The target is a NERD domain-containing protein from Bacillaceae, with this sequence: MEIKQRVESKELKVYRILNSRKVLSIKEAVHLANLEKGYEGELLFDERLRKVKNDWLVLNDLQLESNNNDFQIDSLIIAQKPAILFEIKNYEGDYYIDGDKWFYNNGTEILNPVSQLERSEMLLRRMLRDLSHNVPIETHLIFINPDFHLYNAPRNLPIIFPTQLNRFFDKLTKMQSTIYERHKTLARKLFSEHKTDFPLRKIPKYSYGELRKGVTCASCYSFMIESKKSFIVCKNCGSIEKVESAILRSVDELSLLFPEKKITTSGVFEWTKGIKTTETIQKILLKKFVKIGSTKASYYVKKS

Our starting minibinder is: SEVEELEEYGREVMEMIRRNGPNPEAAIRILLRSLKRYLEELEESPGGKEEELRIVREIIEMLEELLEERKRRRR

Structure prediction before any mutation:
Amino acid sequence: MEIKQRVESKELKVYRILNSRKVLSIKEAVHLANLEKGYEGELLFDERLRKVKNDWLVLNDLQLESNNNDFQIDSLIIAQKPAILFEIKNYEGDYYIDGDKWFYNNGTEILNPVSQLERSEMLLRRMLRDLSHNVPIETHLIFINPDFHLYNAPRNLPIIFPTQLNRFFDKLTKMQSTIYERHKTLARKLFSEHKTDFPLRKIPKYSYGELRKGVTCASCYSFMIESKKSFIVCKNCGSIEKVESAILRSVDELSLLFPEKKITTSGVFEWTKGIKTTETIQKILLKKFVKIGSTKASYYVKKS
Amino acid sequence: SEVEELEEYGREVMEMIRRNGPNPEAAIRILLRSLKRYLEELEESPGGKEEELRIVREIIEMLEELLEERKRRRR
Repeated sequence: MEIKQRVESKELKVYRILNSRKVLSIKEAVHLANLEKGYEGELLFDERLRKVKNDWLVLNDLQLESNNNDFQIDSLIIAQKPAILFEIKNYEGDYYIDGDKWFYNNGTEILNPVSQLERSEMLLRRMLRDLSHNVPIETHLIFINPDFHLYNAPRNLPIIFPTQLNRFFDKLTKMQSTIYERHKTLARKLFSEHKTDFPLRKIPKYSYGELRKGVTCASCYSFMIESKKSFIVCKNCGSIEKVESAILRSVDELSLLFPEKKITTSGVFEWTKGIKTTETIQKILLKKFVKIGSTKASYYVKKS
Repeated sequence: SEVEELEEYGREVMEMIRRNGPNPEAAIRILLRSLKRYLEELEESPGGKEEELRIVREIIEMLEELLEERKRRRR
């Protein structure tokens, strides 16, 4: 049973919006490409794991802290006896190991993913011990991309190569596991410890003025939008979205990019480049937001 | 100036190509999407952006050629 499902990170969301509203720098584009590829690989793993029939609990994308050390877990299984910790990589192409270092085939050094997994295991072990759940931790480094190849890989590393994935999932299906209430309590505790607020993360610098204004297509992110009375039509891909949904989504984007900015009818009108009247925008905002202040100094806050 | 910034951007694209990193095709596709949107915006302008238009088109053509070259090398 999936206790915690994977969602897009704040970082991925920000980069996607910036990519639609400005020209990214080379470094920003490379970073977005890496974020997209990583998320794609994680979704592929999640899909494969959902097909495995067993009695256990799954938590995806946990951001945790142990003794002031932040760490992230791609996927965690709480089974009867072991906790099973996954690190998922969507690397494509040829890689090699030389000594204790990992390289892409052109000689570019990459961070050692086994070392990343070992750090996460150590921190998880401390956290579980502090929660009085002292159980074995199994670790697996998953290479999900079928185009991945690694030369000089030692046999003793906790690696599951793409050609081994079917056998690995079959092994998980055959694992004997019975979940008791203490496992459910642990899973809920870990979910409650998940951090969703990252105010000091690596978010690129951007200003309001540099960003293109307007409503984008939810599917292809094009600004080629034809506005009808109740819905918008993307002229690039033909996707249709209700006006209310498109305006609220645009407000969410504005709030994500500029969290200190107050939401006002005039501000949303400018942000959406006047696709609808301020009167229509106000009606939409009042459905999901509470108006605060006087008429001329009023702003909107999400209903809690 | 915007022209100078675009010329530097083109030089940085060339540097990225020379590095030949692990995921150059995905980054190139992301850049192409952004630049094509920017080109649409420039083409809707009243005028006076002829040099920017020329540079953006050149960068787009360079990136498209790179994607084609990488596809040929994979065959």

Every structure and binding outcome here is a computational prediction, and none has been measured.

We begin with p.Ser34Ala, in the binder's second helix, where the serine only grazes target residues Asn19, Lys22, Val23 and Leu24. The variant ranks far lower, and the model cannot place it on the target with confidence. Since alanine lacks only the hydroxyl, that group probably matters more than its light contacts suggest. The starting design remains the baseline, our best so far, which changes only when a variant beats it.

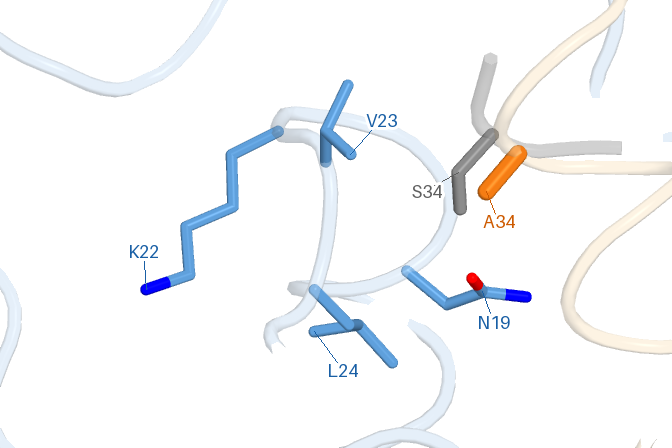
Here is p.Ser34Ala, with the old side chain gray, the new one orange, and target Asn19, Lys22, Val23 and Leu24 blue. Throughout, dashed lines are the polar contacts of just the one model drawn; only those that persist from model to model count as bonds in the text.

Round two is p.Ile30Lys, one turn earlier on that helix. The isoleucine rests against the target's Ala29, Leu32 and Ala33. Predicted affinity falls, and no reliable binding arrangement emerges. A charged lysine is presumably a poor partner for this nonpolar patch.

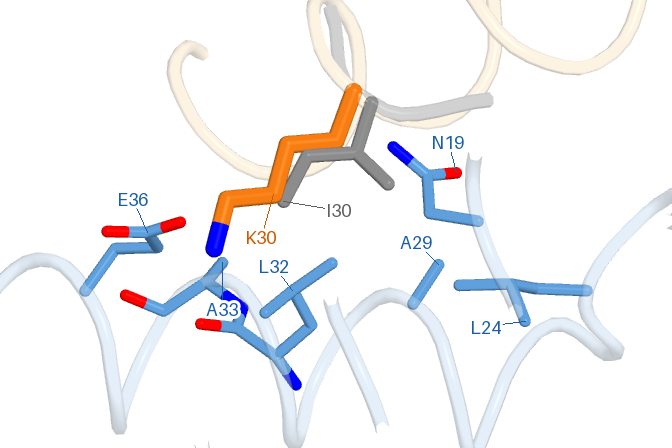
The p.Ile30Lys variant is laid onto the earlier design's pose, near target Ala29, Leu32 and Ala33.

Round three combines p.Tyr9Asp/p.Leu31Phe/p.Leu35Pro/p.Arg37Asn. In the binder's first helix, Tyr9 lies against target Val23 and Ile26 and hydrogen-bonds to the Leu24 backbone. In its second, Leu31 meets target Ile26 and Ala29, Leu35 brushes target Val23, and Arg37 contacts target Ser20 while bonding to the Asn19 backbone. The combination underperforms in silico, with no dependable placement. Proline may disrupt the helix, and aspartate gives up an aromatic surface, but we cannot assign blame to any one replacement.

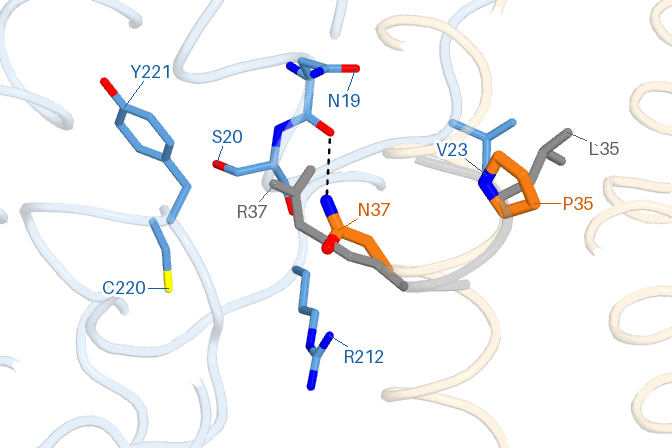
We see p.Arg37Asn and p.Leu35Pro with target residues including Asn19, Ser20 and Val23.

In round four we have p.Ala26Leu, early in the second helix, where alanine just reaches target Ala33. This replacement is predicted to stabilize the complex, and it enters the baseline. Leucine settles against target Ala33 and Lys37, and the binder's Pro22 gains contact with target Tyr95. The larger side chain likely fills space that alanine leaves open, using the hydrocarbon part of the lysine as a packing surface.

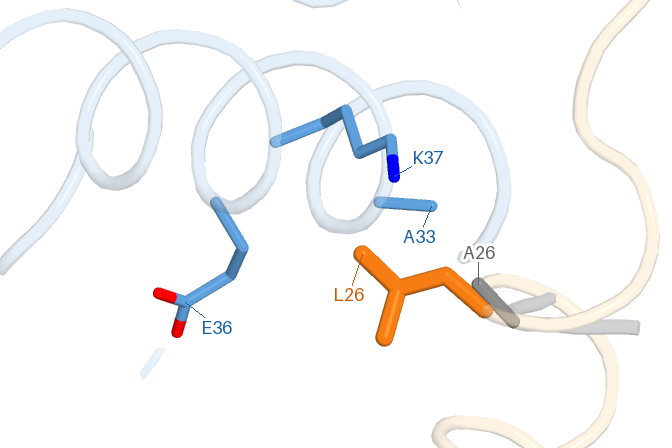
This is p.Ala26Leu beside target Ala33, Glu36 and Lys37.

Round five brings p.Arg33Gly/p.Tyr38Phe/p.Glu40Asp/p.Arg74Lys. On the second helix, Arg33 skims target Asn19, Tyr38 leans on target Val23, and Glu40 on target Met224. Arg74, on the third, forms a salt bridge with target Glu92. Predicted affinity is about unchanged, so the baseline stays. Phenylalanine preserves the packing and lysine the salt bridge, as their similar chemistry would suggest, while glycine and aspartate make no lasting contact.

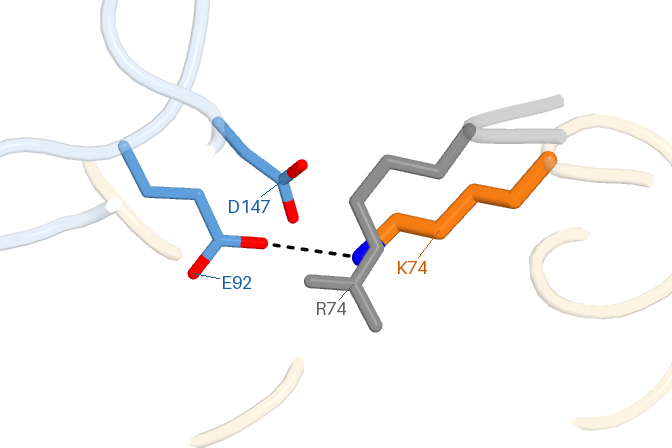
The view shows p.Arg74Lys with target Glu92 and Asp147.

Round six is p.Glu12Gln, at a first-helix position that lightly touches target Ile26. It ranks higher, and we carry it forward. Glutamine touches Ile26 just as lightly. Elsewhere, the backbone of binder Arg19 gains a hydrogen bond to target Asn106, while binder Pro22 loses target Tyr95 and binder Arg37 loses its bond to the target's Asn19 backbone. These mixed shifts do not clearly explain the gain.

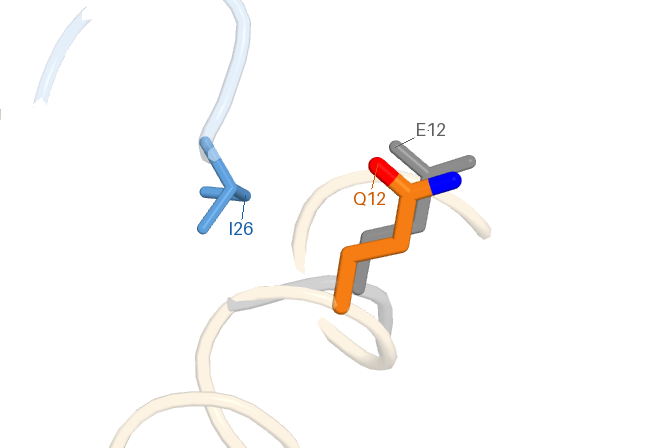
Here p.Glu12Gln appears next to target Ile26.

For round seven, consider p.Leu35Ile, where the second-helix leucine makes marginal contact with target Val23. The replacement is expected to hurt. Isoleucine keeps that marginal contact, while binder Arg37 regains its bond to the target's Asn19 backbone and loses its packing on target Tyr221. Branching closer to the backbone may subtly shift the helix, though the local contact explains little.

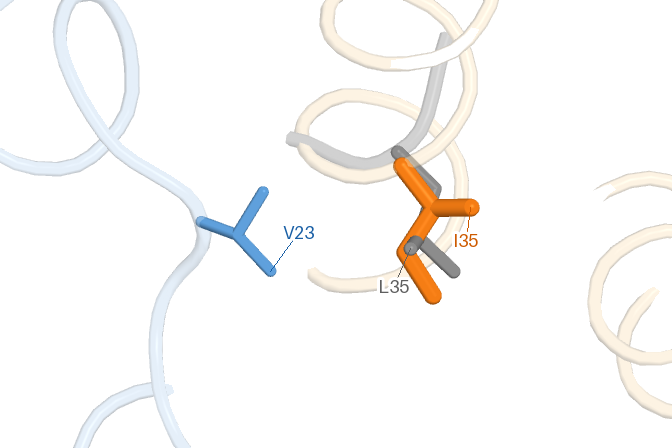
Target Val23 is drawn alongside p.Leu35Ile.

Round eight tries p.Glu5Ala/p.Arg19Ala/p.Asn20Gln/p.Ala27Thr. In the binder's first helix, Glu5 has no persistent target contact, and Arg19 bonds through its backbone to target Asn106. The binder's loop residue Asn20 grazes target Tyr104 and Asn106, and its second-helix Ala27 sits on target Val30. This variant outperforms the baseline in silico by a wide margin and takes its place.

The binder's Thr27 now covers target Ala29 as well as Val30, while the other replaced positions behave as before. Further along, the binder's Ile30 backbone bonds to target Asn19, its Arg33 packs against that same residue, and its Arg37 gains contact with target Ser222 while losing a bond to the Tyr221 backbone. The second helix may be better seated, but no single replacement can take the credit.

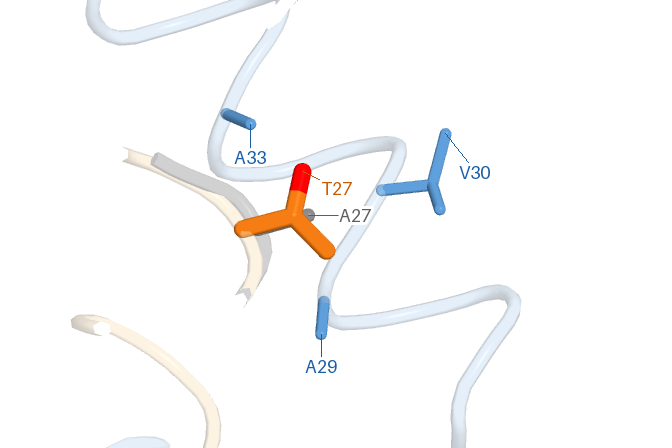
We see p.Ala27Thr with target Ala29, Val30 and Ala33.

Round nine is p.Glu69Ala, at a third-helix position without a regular target partner. The ranking hardly moves. Alanine finds no partner either, so this charge seems dispensable.

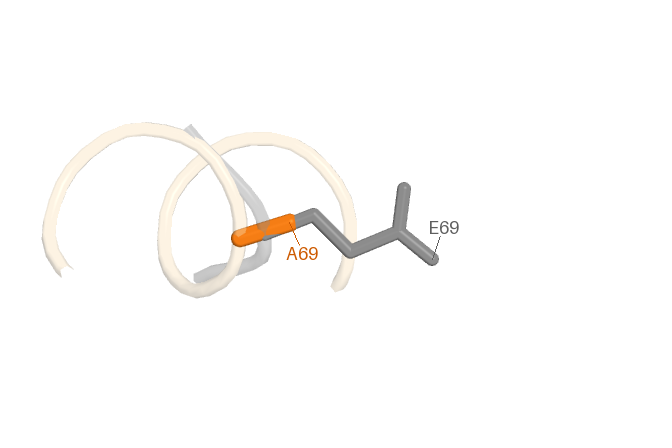
This is p.Glu69Ala, with no target residue close enough to draw.

In round ten, p.Met14Arg replaces a first-helix methionine that makes no consistent contact with the target. Predicted affinity holds about level. Arginine also stays out of the interface, which probably explains why.

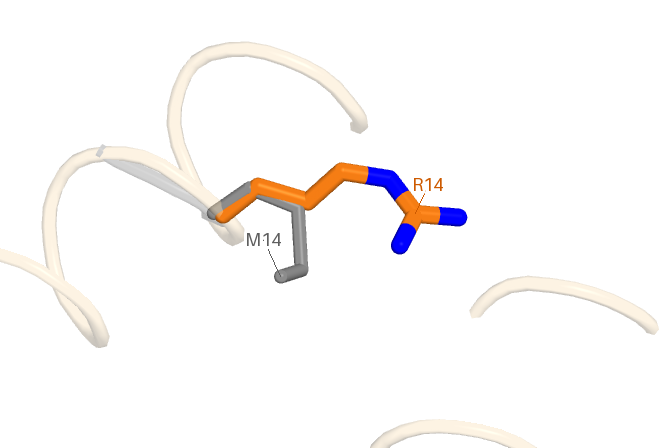
Here is p.Met14Arg, too far from the target for any of its residues to appear.

Round eleven combines p.Val13Ile/p.Thr27Ile/p.Arg33Gly/p.Glu40Asp. The binder's Val13, in the first helix, brushes target Ile26. Its Thr27 covers target Ala29 and Val30, and its Arg33 lies against target Asn19 and Tyr221. Its Glu40 now has a salt bridge to target Arg212, hydrogen bonds to Ser222 and the Phe223 backbone, and packing against Ser222 and Met224. The variant ranks about level with the baseline and is not kept.

Ile13 packs more fully against target Ile26, and binder Tyr9 gains target Ser25. However, Ile27 retains only target Val30, Gly33 loses contact, and Asp40 scarcely reaches target Arg212 and Met224. Binder Ile30 and Ser34 also lose their bonds to target Asn19, while Arg37 regains its own. Gains may offset losses, but the contacts do not fully explain the tie.

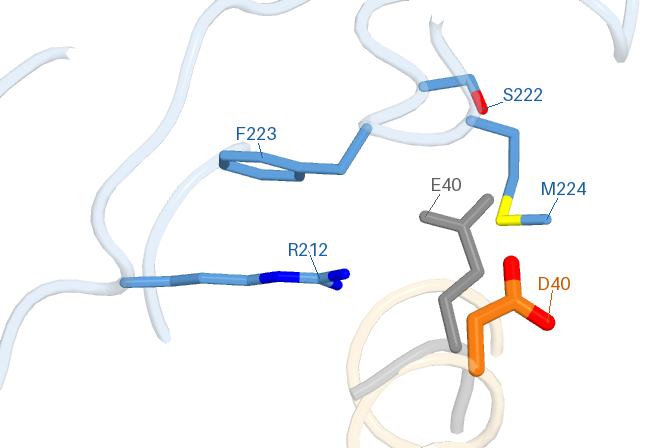
The view shows p.Glu40Asp with target Arg212, Ser222, Phe223 and Met224.

Round twelve is p.Ile30Asn/p.Ser34Asp/p.Glu40Asp/p.Glu44Asp, all on the second helix. Ile30 occupies its nonpolar patch and bonds through its backbone to target Asn19. Ser34 now rests on target Val23 and hydrogen-bonds to the Asn19 side chain and the backbones of Asn19, Lys22 and Leu24. Glu40 has the network just described, and Glu44 also pairs with target Arg212. Predicted affinity falls steeply, and the model finds no convincing complex. Plausibly, asparagine is too polar for the patch, aspartate cannot donate hydrogen bonds as serine does, and the shortened acids reach poorly, though we cannot separate these effects.

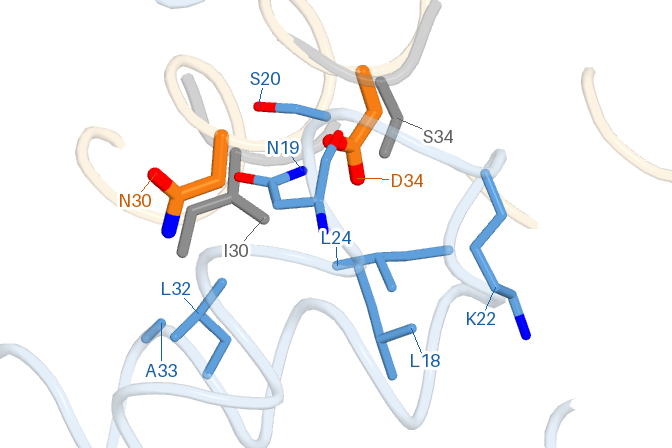
Here p.Ser34Asp and p.Ile30Asn are laid onto the earlier design's pose, near target Asn19, Lys22, Leu24 and Leu32.

Round thirteen takes us to the third helix for p.Glu52Ser, where glutamate has no sustained contact with the target. The replacement is expected neither to help nor to hurt. Serine likewise engages nothing, consistent with a position outside the interface.

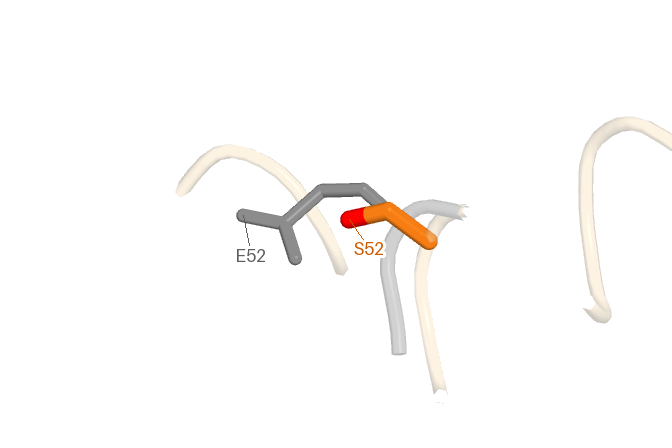
We see p.Glu52Ser, with no target residue near enough to show.

Round fourteen is p.Arg33Gln, replacing the second-helix arginine that lies against target Asn19 and Tyr221. It is predicted to destabilize the complex. Glutamine only skims those residues, and binder Arg37 loses its packing on target Tyr221 and Ser222. Yet glycine at position 33 appears in two combinations that tie with their baselines, so losing arginine is not a sufficient explanation. Glutamine itself may disturb Arg37, or the accompanying replacements may mask a cost of glycine.

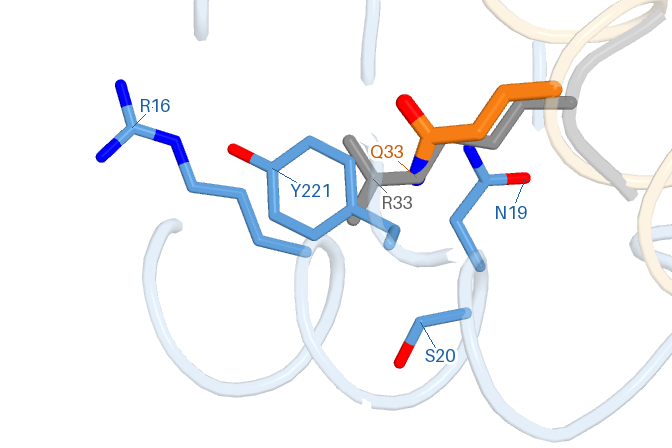
This is p.Arg33Gln among target Arg16, Asn19, Ser20 and Tyr221.

In round fifteen, p.Ile55Val trims a third-helix residue with no stable target contact. The two designs perform about equally in silico. Valine makes no such contact either, and the binder apparently tolerates the smaller side chain.

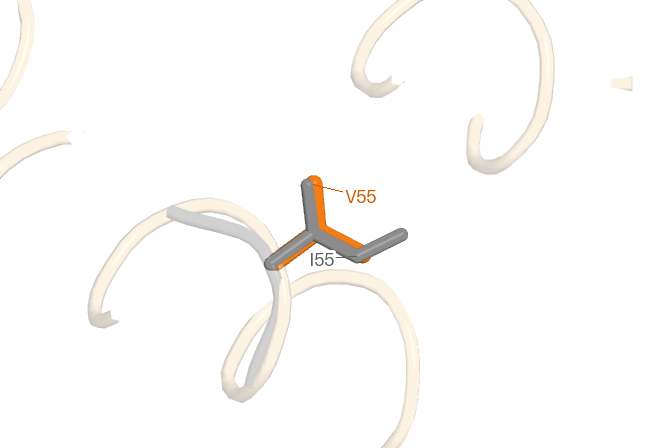
Here is p.Ile55Val, with no target residue within drawing range.

Round sixteen tests p.Gly21Leu, in the loop after the first helix, where glycine grazes target Tyr104 and Asn106. The ranking stays essentially the same. Leucine brushes both, and target Val30 too, but probably too lightly to matter.

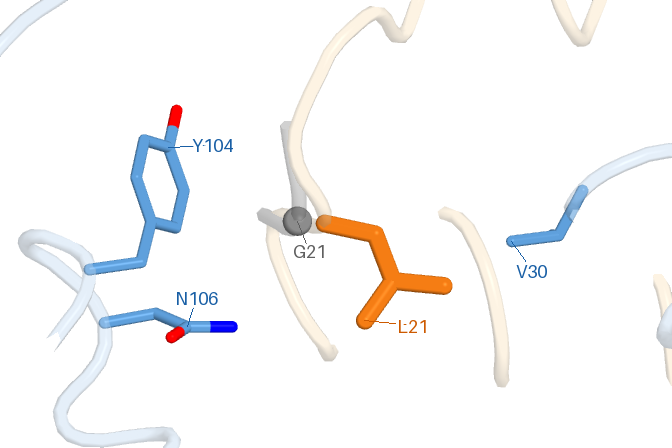
Target Val30, Tyr104 and Asn106 are shown with p.Gly21Leu.

Round seventeen is p.Pro22Gln, in the same loop, where proline rests on target Tyr104. Predicted affinity is much as before, so proline stays. Glutamine keeps that contact and adds packing and a hydrogen bond with target Tyr95. Perhaps these only compensate for losing proline's rigidity.

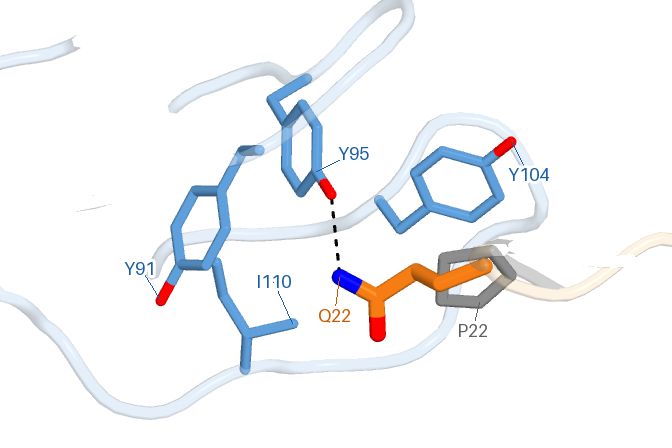
We see p.Pro22Gln with target Tyr91, Tyr95, Tyr104 and Ile110.

The best design overall is therefore the one from round eight, which ranks far higher than the start and has a confidently predicted interface. It carries p.Glu5Ala/p.Glu12Gln/p.Arg19Ala/p.Asn20Gln/p.Ala26Leu/p.Ala27Thr, and its sequence is: SEVEALEEYGRQVMEMIRAQGPNPELTIRILLRSLKRYLEELEESPGGKEEELRIVREIIEMLEELLEERKRRRR

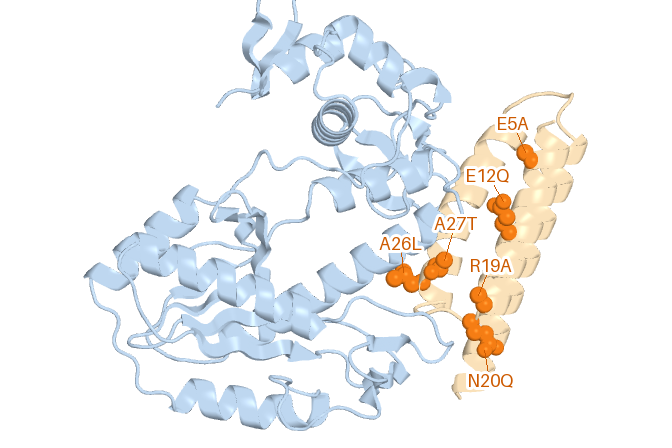
The whole final complex shows the target in pale blue, the binder in pale orange, and side chains that differ from the start as orange spheres.

So what does this target want? The predictions favor an interface carried by the binder's second helix, with a small hydroxyl-bearing serine at 34 facing the target backbone, a nonpolar isoleucine at 30, and leucine over alanine at 26. Binder Tyr9, Met16, Leu31 and Tyr38 supply hydrophobic cover for target Val23 and Ile26. Binder Arg33 and Arg37 lie against target Tyr221, while binder Glu40 and Glu44 pair with target Arg212, although neither glutamate is tested alone. Glutamine is favored over glutamate at 12 for unclear reasons, and threonine at 27 only as part of a group.

The predictions argue against removing the hydroxyl at 34, or placing lysine at 30, glutamine at 33 or isoleucine at 35. They show little to gain from the single replacements tried at loop positions 21 and 22, or at positions away from the target.